# Reading the interface between a minibinder and an mRNA interferase

The starting design was a 64-residue minibinder with two helices, both laid against an mRNA interferase from Olsenella. All structures and effects on binding described here were predicted by computer, and none was measured in an experiment.

Target sequence: MTPLEQGDLVEVSFTPAVGHEPAKSRPAVVLSTYGFNCRSSLVVVAPVTSTNNGYPLHVPLSTGLVRGYVQVEVLRCLDLERRGYELLGVVPEATMTRVMSHVRSIFDLR

Starting design: GRFETMSPEEHYEYMERALRRAIRKQRRFLRENPGISKERRRRIERLIKNLENALADVRRARRA

Here is the predicted structure of the unmutated complex.
Amino acid sequence: MTPLEQGDLVEVSFTPAVGHEPAKSRPAVVLSTYGFNCRSSLVVVAPVTSTNNGYPLHVPLSTGLVRGYVQVEVLRCLDLERRGYELLGVVPEATMTRVMSHVRSIFDLR
Amino acid sequence: GRFETMSPEEHYEYMERALRRAIRKQRRFLRENPGISKERRRRIERLIKNLENALADVRRARRA
């Protein structure tokens, strides 16, 4: 499978199954670059939520069947090869520009 | 680029250092700005917690 690229939109499980309930999956935006994703077991992602709570670091996303808000502040470093994922599409460039500006602000990057 | 020459262990170390630095930045901001709104303080505290969760992700992956 081709390694993931920054801006890819995936469906992935963030939690393990609980009791009789299956593990809950959510859309997530890939933040890490192709070069990083190729050489690491980790992919850095930000989940997408349907809830608009007005958080300054949330970024609206509407593409394909995915509608919601990218929660940059809830980023995770996950082994997607082990967890499994489904590629849903690609986040629009303008949206990714906003997403990455928030990522840079968290890590004090310009 | 930079990651093209890094070993897997160097990638994990880079990420762990970046996350620790981000956490320290946010904690320093809270110490230096006691007068911010309760809402803003709560958002920063939540961000710190989320960064700590991401740091735990990296540490788990390094041990695997």

The binder's N-terminal loop and the beginning of helix 1 covered the target's F36, R39, S41 and L42. Further along that helix, A18, L19 and A22 gathered around the target's F107. Helix 2 ran from the target's Y55 and P56, past E73 and I106, to a strand where the binder's D57 formed a salt bridge with R76. Each variant was built on the working design, the best one so far, and compared with it.

## The N-terminal loop and helix 1

The first variant changed E to L at position 4, in the binder's opening loop, and predicted binding stayed about the same. E4 had rested against the target's R39 and hydrogen bonded to it through its own backbone. Leucine kept that bond, which needs no particular side chain, and leaned on the target's G35 instead. One small contact seemed to have replaced another, and the mutation was not kept.

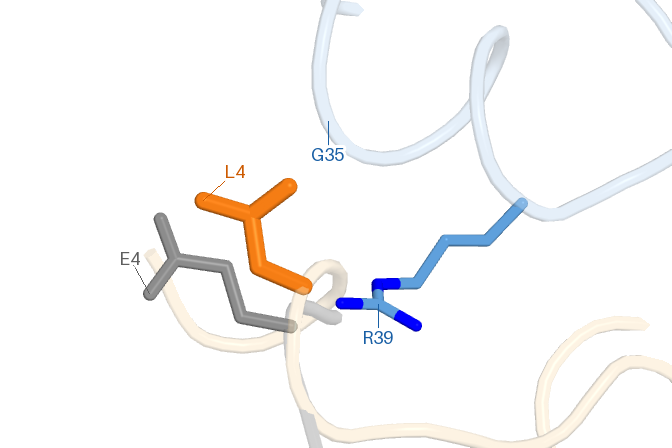
E to L at position 4 beside the target's G35 and R39, with the old side chain in gray, the new one in orange and target residues in blue. Only one of the repeated predictions is pictured each time, with dashes for its possible hydrogen bonds; only those that persist from model to model count as bonds in the text.

Next came K to N at position 25 together with Q to L at position 26, a pair predicted to impair binding. In helix 1, K25 had hydrogen bonded to the backbone of the target's S105, while Q26 only grazed I106. The variant could not be placed reliably on the target. Asparagine may have been too short to reach S105, and leucine's side chain cannot hydrogen bond, but either mutation could have been responsible. Both were dropped.

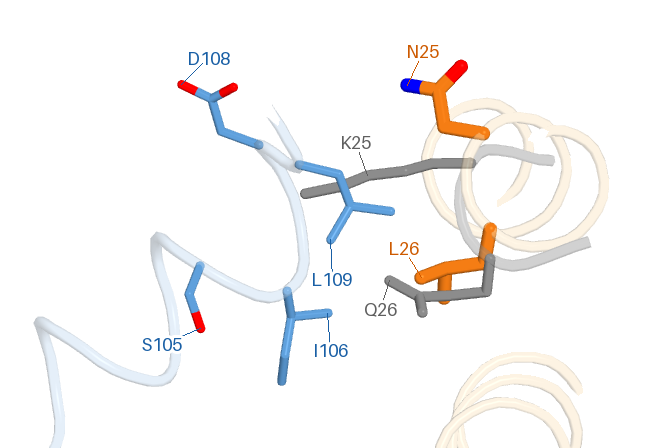
K to N at position 25 and Q to L at position 26, near the target's S105, I106, D108 and L109.

On its own, Q to H at position 26 was predicted to improve binding. Where glutamine had hardly reached the target's I106, histidine made a hydrogen bond to its backbone. The rigid ring probably presented a polar group more steadily than the flexible amide had. H26 entered the working design.

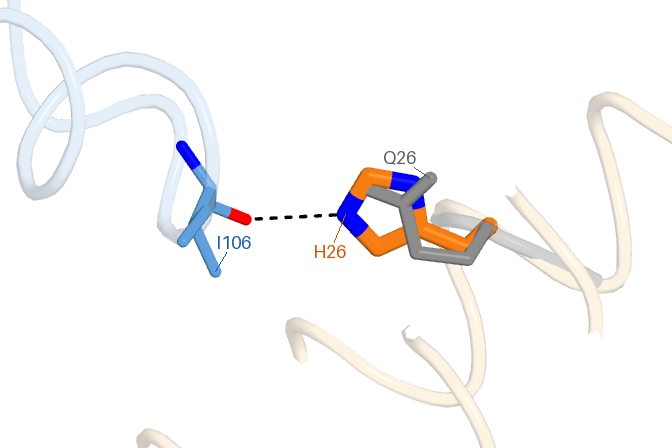
Q to H at position 26, next to the target's I106.

## Helix 2, from the target's Y55 to its C77

Changing R to F at position 43 also improved predicted binding. Arginine had lain against the target's Y55 and P56, with a backbone hydrogen bond to Y55. Phenylalanine gave up that bond but extended the packing to the target's L57 and E73. A flat, nonpolar ring plausibly suited this patch of tyrosine, proline and leucine better than a charged chain did. F43 was carried forward.

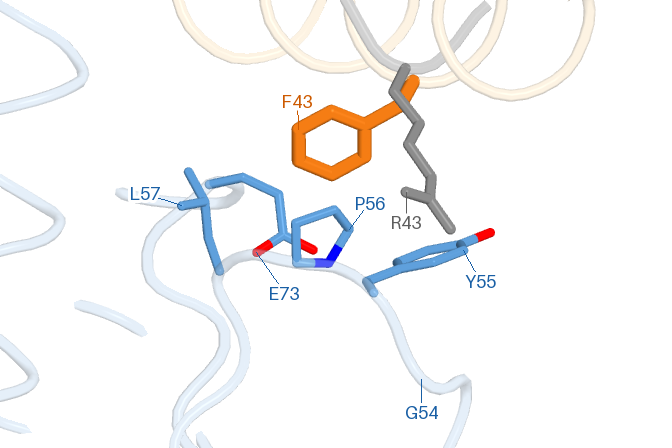
R to F at position 43, among the target's Y55, P56, L57 and E73.

A variant combining E to Q at position 4 with D to F at position 57 was predicted to impair binding severely. The binder's D57 had paired with the target's R76 and hydrogen bonded to the backbone of C77, while E4 had its backbone bond to R39. No dependable pose emerged for the variant. A bulky ring might have crowded the target's strand, although the two mutations were not separated. Neither was kept.

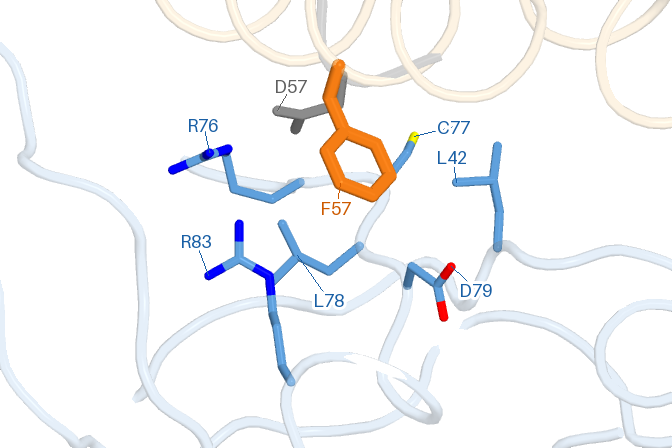
D to F at position 57 near the target's R76, C77 and L78, with the variant laid onto the earlier design's pose.

Predicted binding also fell sharply with A to L at position 54 plus D to S at position 57. The binder's A54 had just brushed the target's L75, R76 and C77, so there may have been too little room for leucine. Serine, meanwhile, could not reproduce the salt bridge of D57. With the variant's placement uncertain, these remained possibilities, and the working design was unchanged.

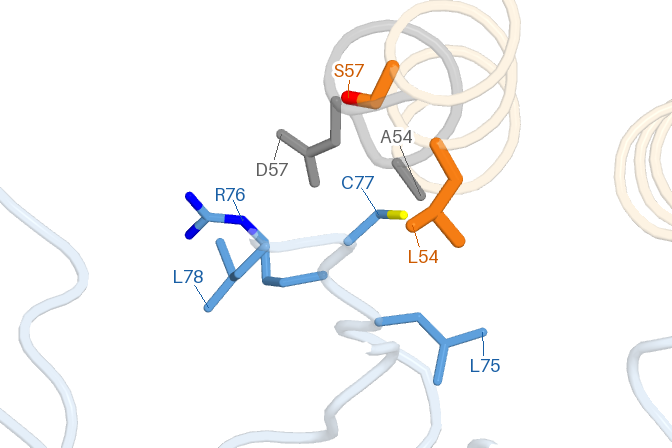
A to L at position 54 and D to S at position 57, facing the target's L75, R76, C77 and L78.

The single mutation L to S at position 47 was predicted to impair binding greatly. Leucine had spanned the target's E73 and I106, whereas serine held no lasting contact. Its neighbours in helix 2 loosened too, F43 leaving the target's E73 and N50 leaving V74. This suggested that leucine filled a space on which the surrounding packing depended, and it was retained.

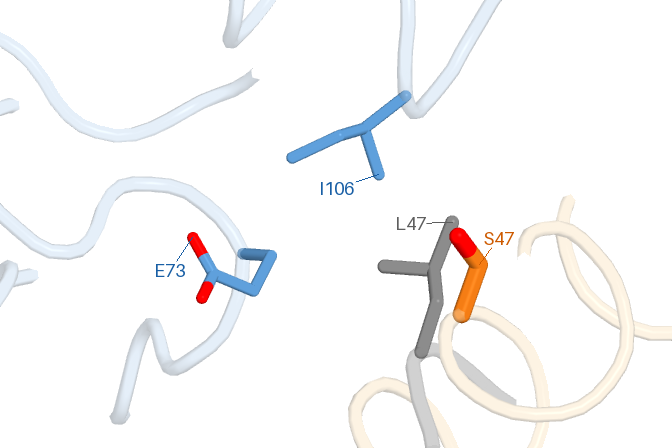
L to S at position 47, between the target's E73 and I106.

## The target's S40 to L42 stretch and the surface around F107

Two mutations early in helix 1, P to K at position 8 and Y to L at position 12, together improved predicted binding. Proline had scarcely met the target's R39, but lysine lay along S40 and S41. Leucine preserved tyrosine's packing on the target's S40 and L42 while giving up its hydrogen bonds to S41, so those bonds appeared dispensable. The gain could not be assigned to either mutation alone, and both joined the working design.

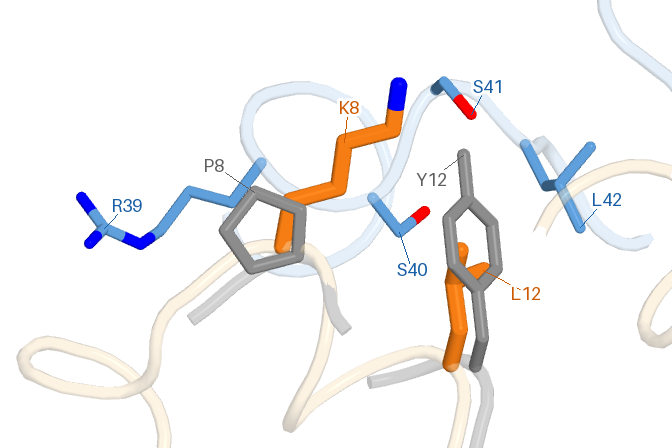
P to K at position 8 and Y to L at position 12, along the target's R39, S40, S41 and L42.

L to N at position 19, made with F to L at position 43, caused a large predicted loss of binding. The binder's L19 had packed against the target's F107, and F43 had covered the patch around Y55. The variant found no trustworthy pose. A polar amide is a poor partner for a phenyl ring, and leucine offers less surface than phenylalanine, so both could have contributed. The pair was discarded.

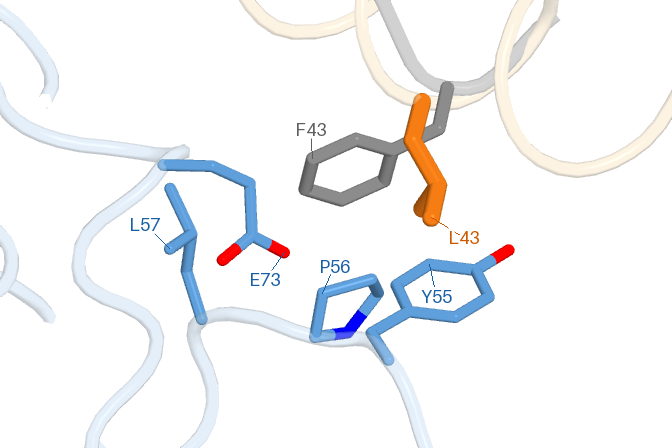
F to L at position 43 by the target's Y55, P56, L57 and E73, with the variant laid onto the earlier design's pose.

Pairing H to W at position 26 with L to D at position 47 was likewise predicted to impair binding heavily. Tryptophan kept the hydrogen bond to the backbone of the target's I106 and added packing on L109. Aspartate hydrogen bonded to the target's Y55 but abandoned E73 and I106, and the binder's F43 slipped off L57 and E73. Given the serine result, position 47 was the likelier cause, perhaps worsened by a negative charge near E73. Neither mutation was adopted.

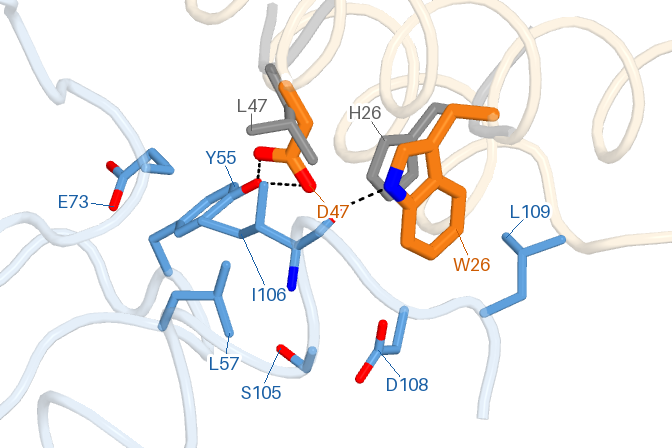
H to W at position 26 and L to D at position 47, with the target's Y55, E73, I106 and L109.

## The binder's N-terminal end

Back in the opening loop, E to R at position 4 impaired predicted binding. Glutamate was by then only skimming the target's R39, and arginine made no stable contact at all. Repulsion from R39 was conceivable, but such sparse contacts did not settle the cause. E4 stayed.

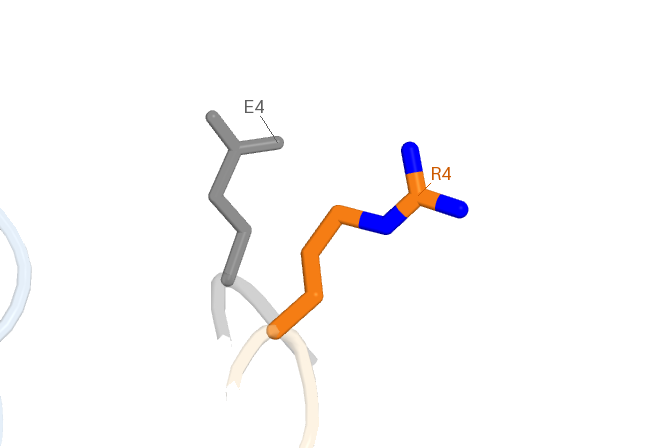
E to R at position 4, with no target residue close enough to be drawn.

K to Q at position 8 was also predicted to impair binding. Glutamine packed on the target's S40 and S41 as lysine had, and added hydrogen bonds to S41. The contacts therefore did not explain the loss, a reminder that extra hydrogen bonds need not mean a better design. Lysine was kept.

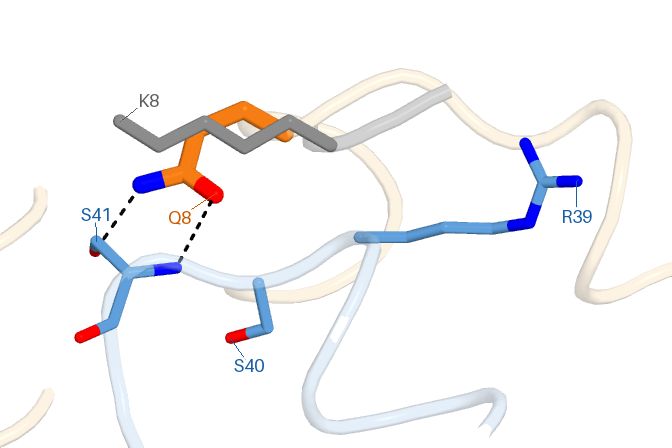
K to Q at position 8, beside the target's R39, S40 and S41.

With K to N at position 8 and L to E at position 19, the model predicted much weaker binding. K8 had lain on the target's S40 and S41, and L19 on F107, but the variant's position on the target was unresolved. Asparagine shortened the first side chain, while glutamate put a charge where a nonpolar contact had been. As before, the change at position 19 was a plausible cause but was not isolated. Both were rejected.

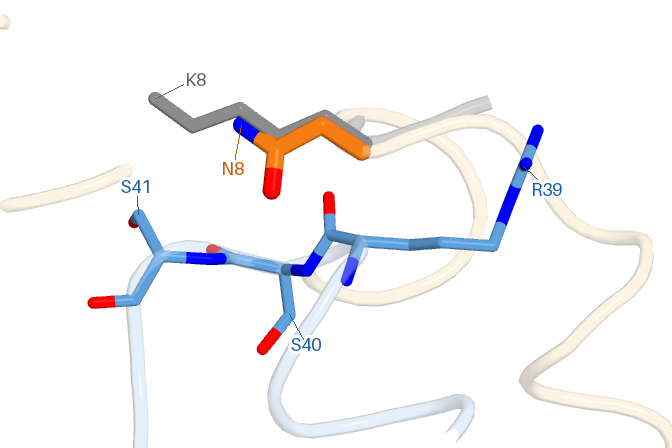
K to N at position 8 near the target's R39, S40 and S41, with the variant laid onto the earlier design's pose.

A steep drop in predicted binding followed L to T at position 12. Leucine had packed on the target's S40 and L42, while threonine only brushed S41 and L42, and the binder's K8 lost its hold on S41. Since tyrosine and leucine had both reached this patch, the position seemed to need a sizeable side chain with nonpolar surface. L12 remained.

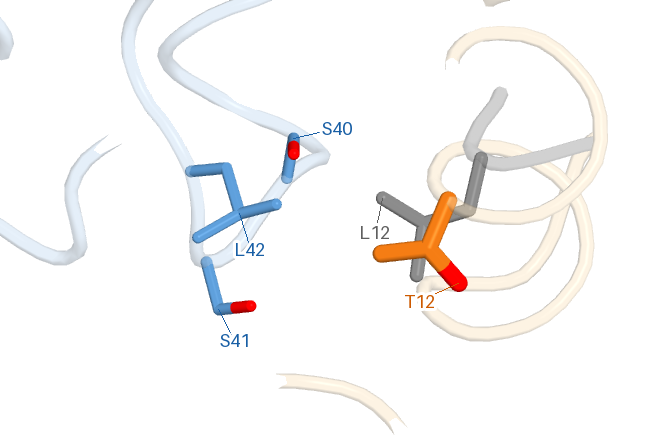
L to T at position 12, opposite the target's S40, S41 and L42.

## Contacts across both helices and the loop

L to Y at position 47 and A to V at position 61 were together predicted to impair binding strongly. Valine touched the target's L42 just as alanine had. Tyrosine kept E73 but exchanged I106 for the target's L57, and the binder's K25 came away from S105 and D108. The larger ring may have shifted the binder, although valine's share was unknown. The working design kept its leucine and alanine.

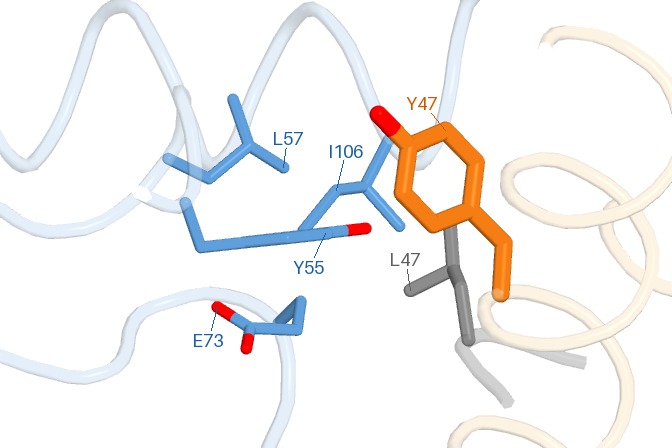
L to Y at position 47, among the target's Y55, L57, E73 and I106.

Combining F to M at position 43 with D to A at position 57 left predicted binding roughly unchanged. Methionine made no persistent contact with the Y55 patch of the target. Alanine still packed on the target's C77 but lost both the backbone hydrogen bond there and the salt bridge to R76. New packing of the binder's H11 on G35 and L51 on L75 may have compensated, though the contacts did not clearly explain the result. The salt bridge thus looked dispensable, at least in this combination. The variant was not taken forward.

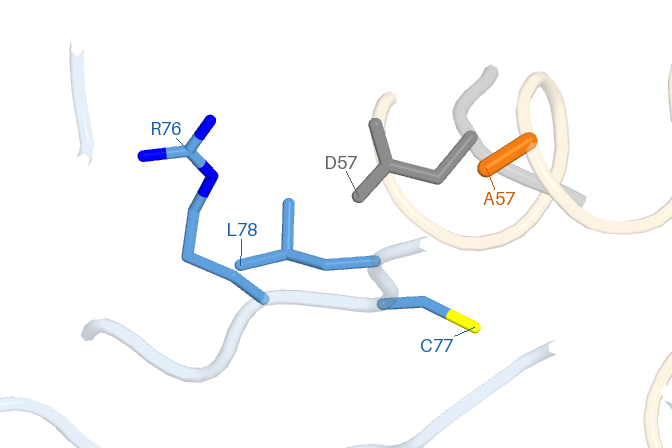
D to A at position 57, facing the target's R76, C77 and L78.

In helix 1, H to T at position 11 together with L to I at position 30 was predicted to improve binding. Threonine packed on the target's F36, R39 and S40, as histidine had, and neither residue at position 30 touched the target consistently. The binder's F3, however, gained packing on G35 and F36 and a backbone hydrogen bond to R39, while K8 left S41 and V58 left L42. The smaller threonine may have let the loop settle closer, but an indirect effect of isoleucine could not be excluded. Both were kept.

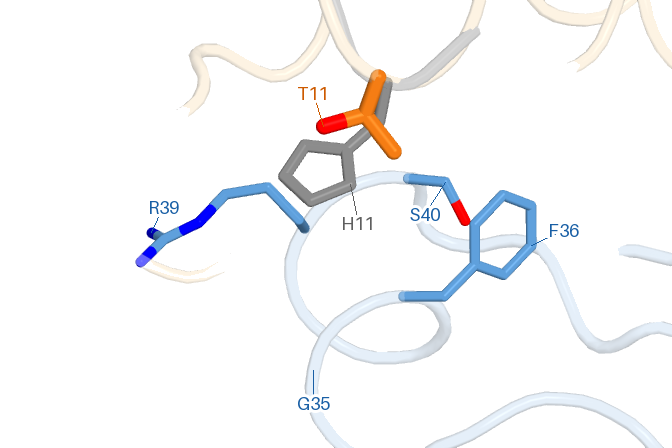
H to T at position 11, against the target's G35, F36, R39 and S40.

E to L at position 4, tried again on this working design, made no appreciable difference to predicted binding. Leucine once more touched the target's G35, but the backbone hydrogen bonds to R39 from binder positions 3 and 4 disappeared. The exchange appeared to be an even one, and glutamate stayed.

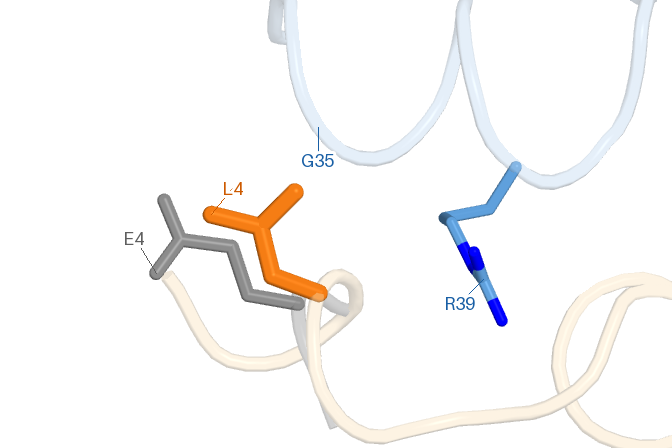
E to L at position 4 in the later working design, beside the target's G35 and R39.

## What the target wants from a binder

The best design overall carried six mutations: P to K at position 8, H to T at 11, Y to L at 12, Q to H at 26, L to I at 30 and R to F at 43. It was predicted to bind far better than the starting design, with a confidently modelled interface.

Final design: GRFETMSKEETLEYMERALRRAIRKHRRFIRENPGISKERRRFIERLIKNLENALADVRRARRA

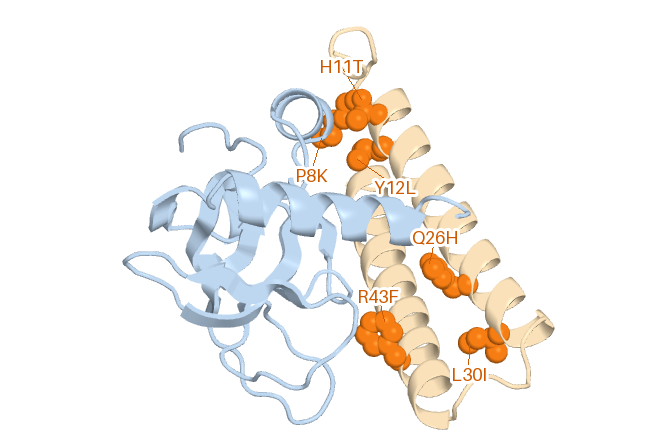
The whole final complex, with the target in pale blue, the binder in pale orange and the side chains that differ from the start as orange spheres.

The predictions favored well-fitted nonpolar side chains at the main contacts. The clearest cases were leucine at binder position 47, between the target's E73 and I106, and leucine at position 12, on S40 and L42. Phenylalanine at position 43 was preferred to arginine over the target's Y55 to L57 loop, although methionine was tolerated in one pairing. The binder's M15, A18, L19 and A22 enclosed the target's F107, and both variants with a polar residue at position 19 fared badly, each alongside another mutation.

Around that packing, the predictions favored histidine at binder position 26 for its hydrogen bond to the backbone of the target's I106, and lysine over glutamine at position 8. Threonine at position 11 was favored only as tested, together with isoleucine at 30. The binder's opening loop held the target's R39 through backbone bonds, and position 4 accepted glutamate or leucine but did worse with arginine. Position 57 could give up its salt bridge in one combination.

The choices most clearly disfavored were small polar residues at binder positions 12 and 47. Paired mutations also argued for caution with a charge at 19 or 47, and with added bulk at 47, 54 or 57.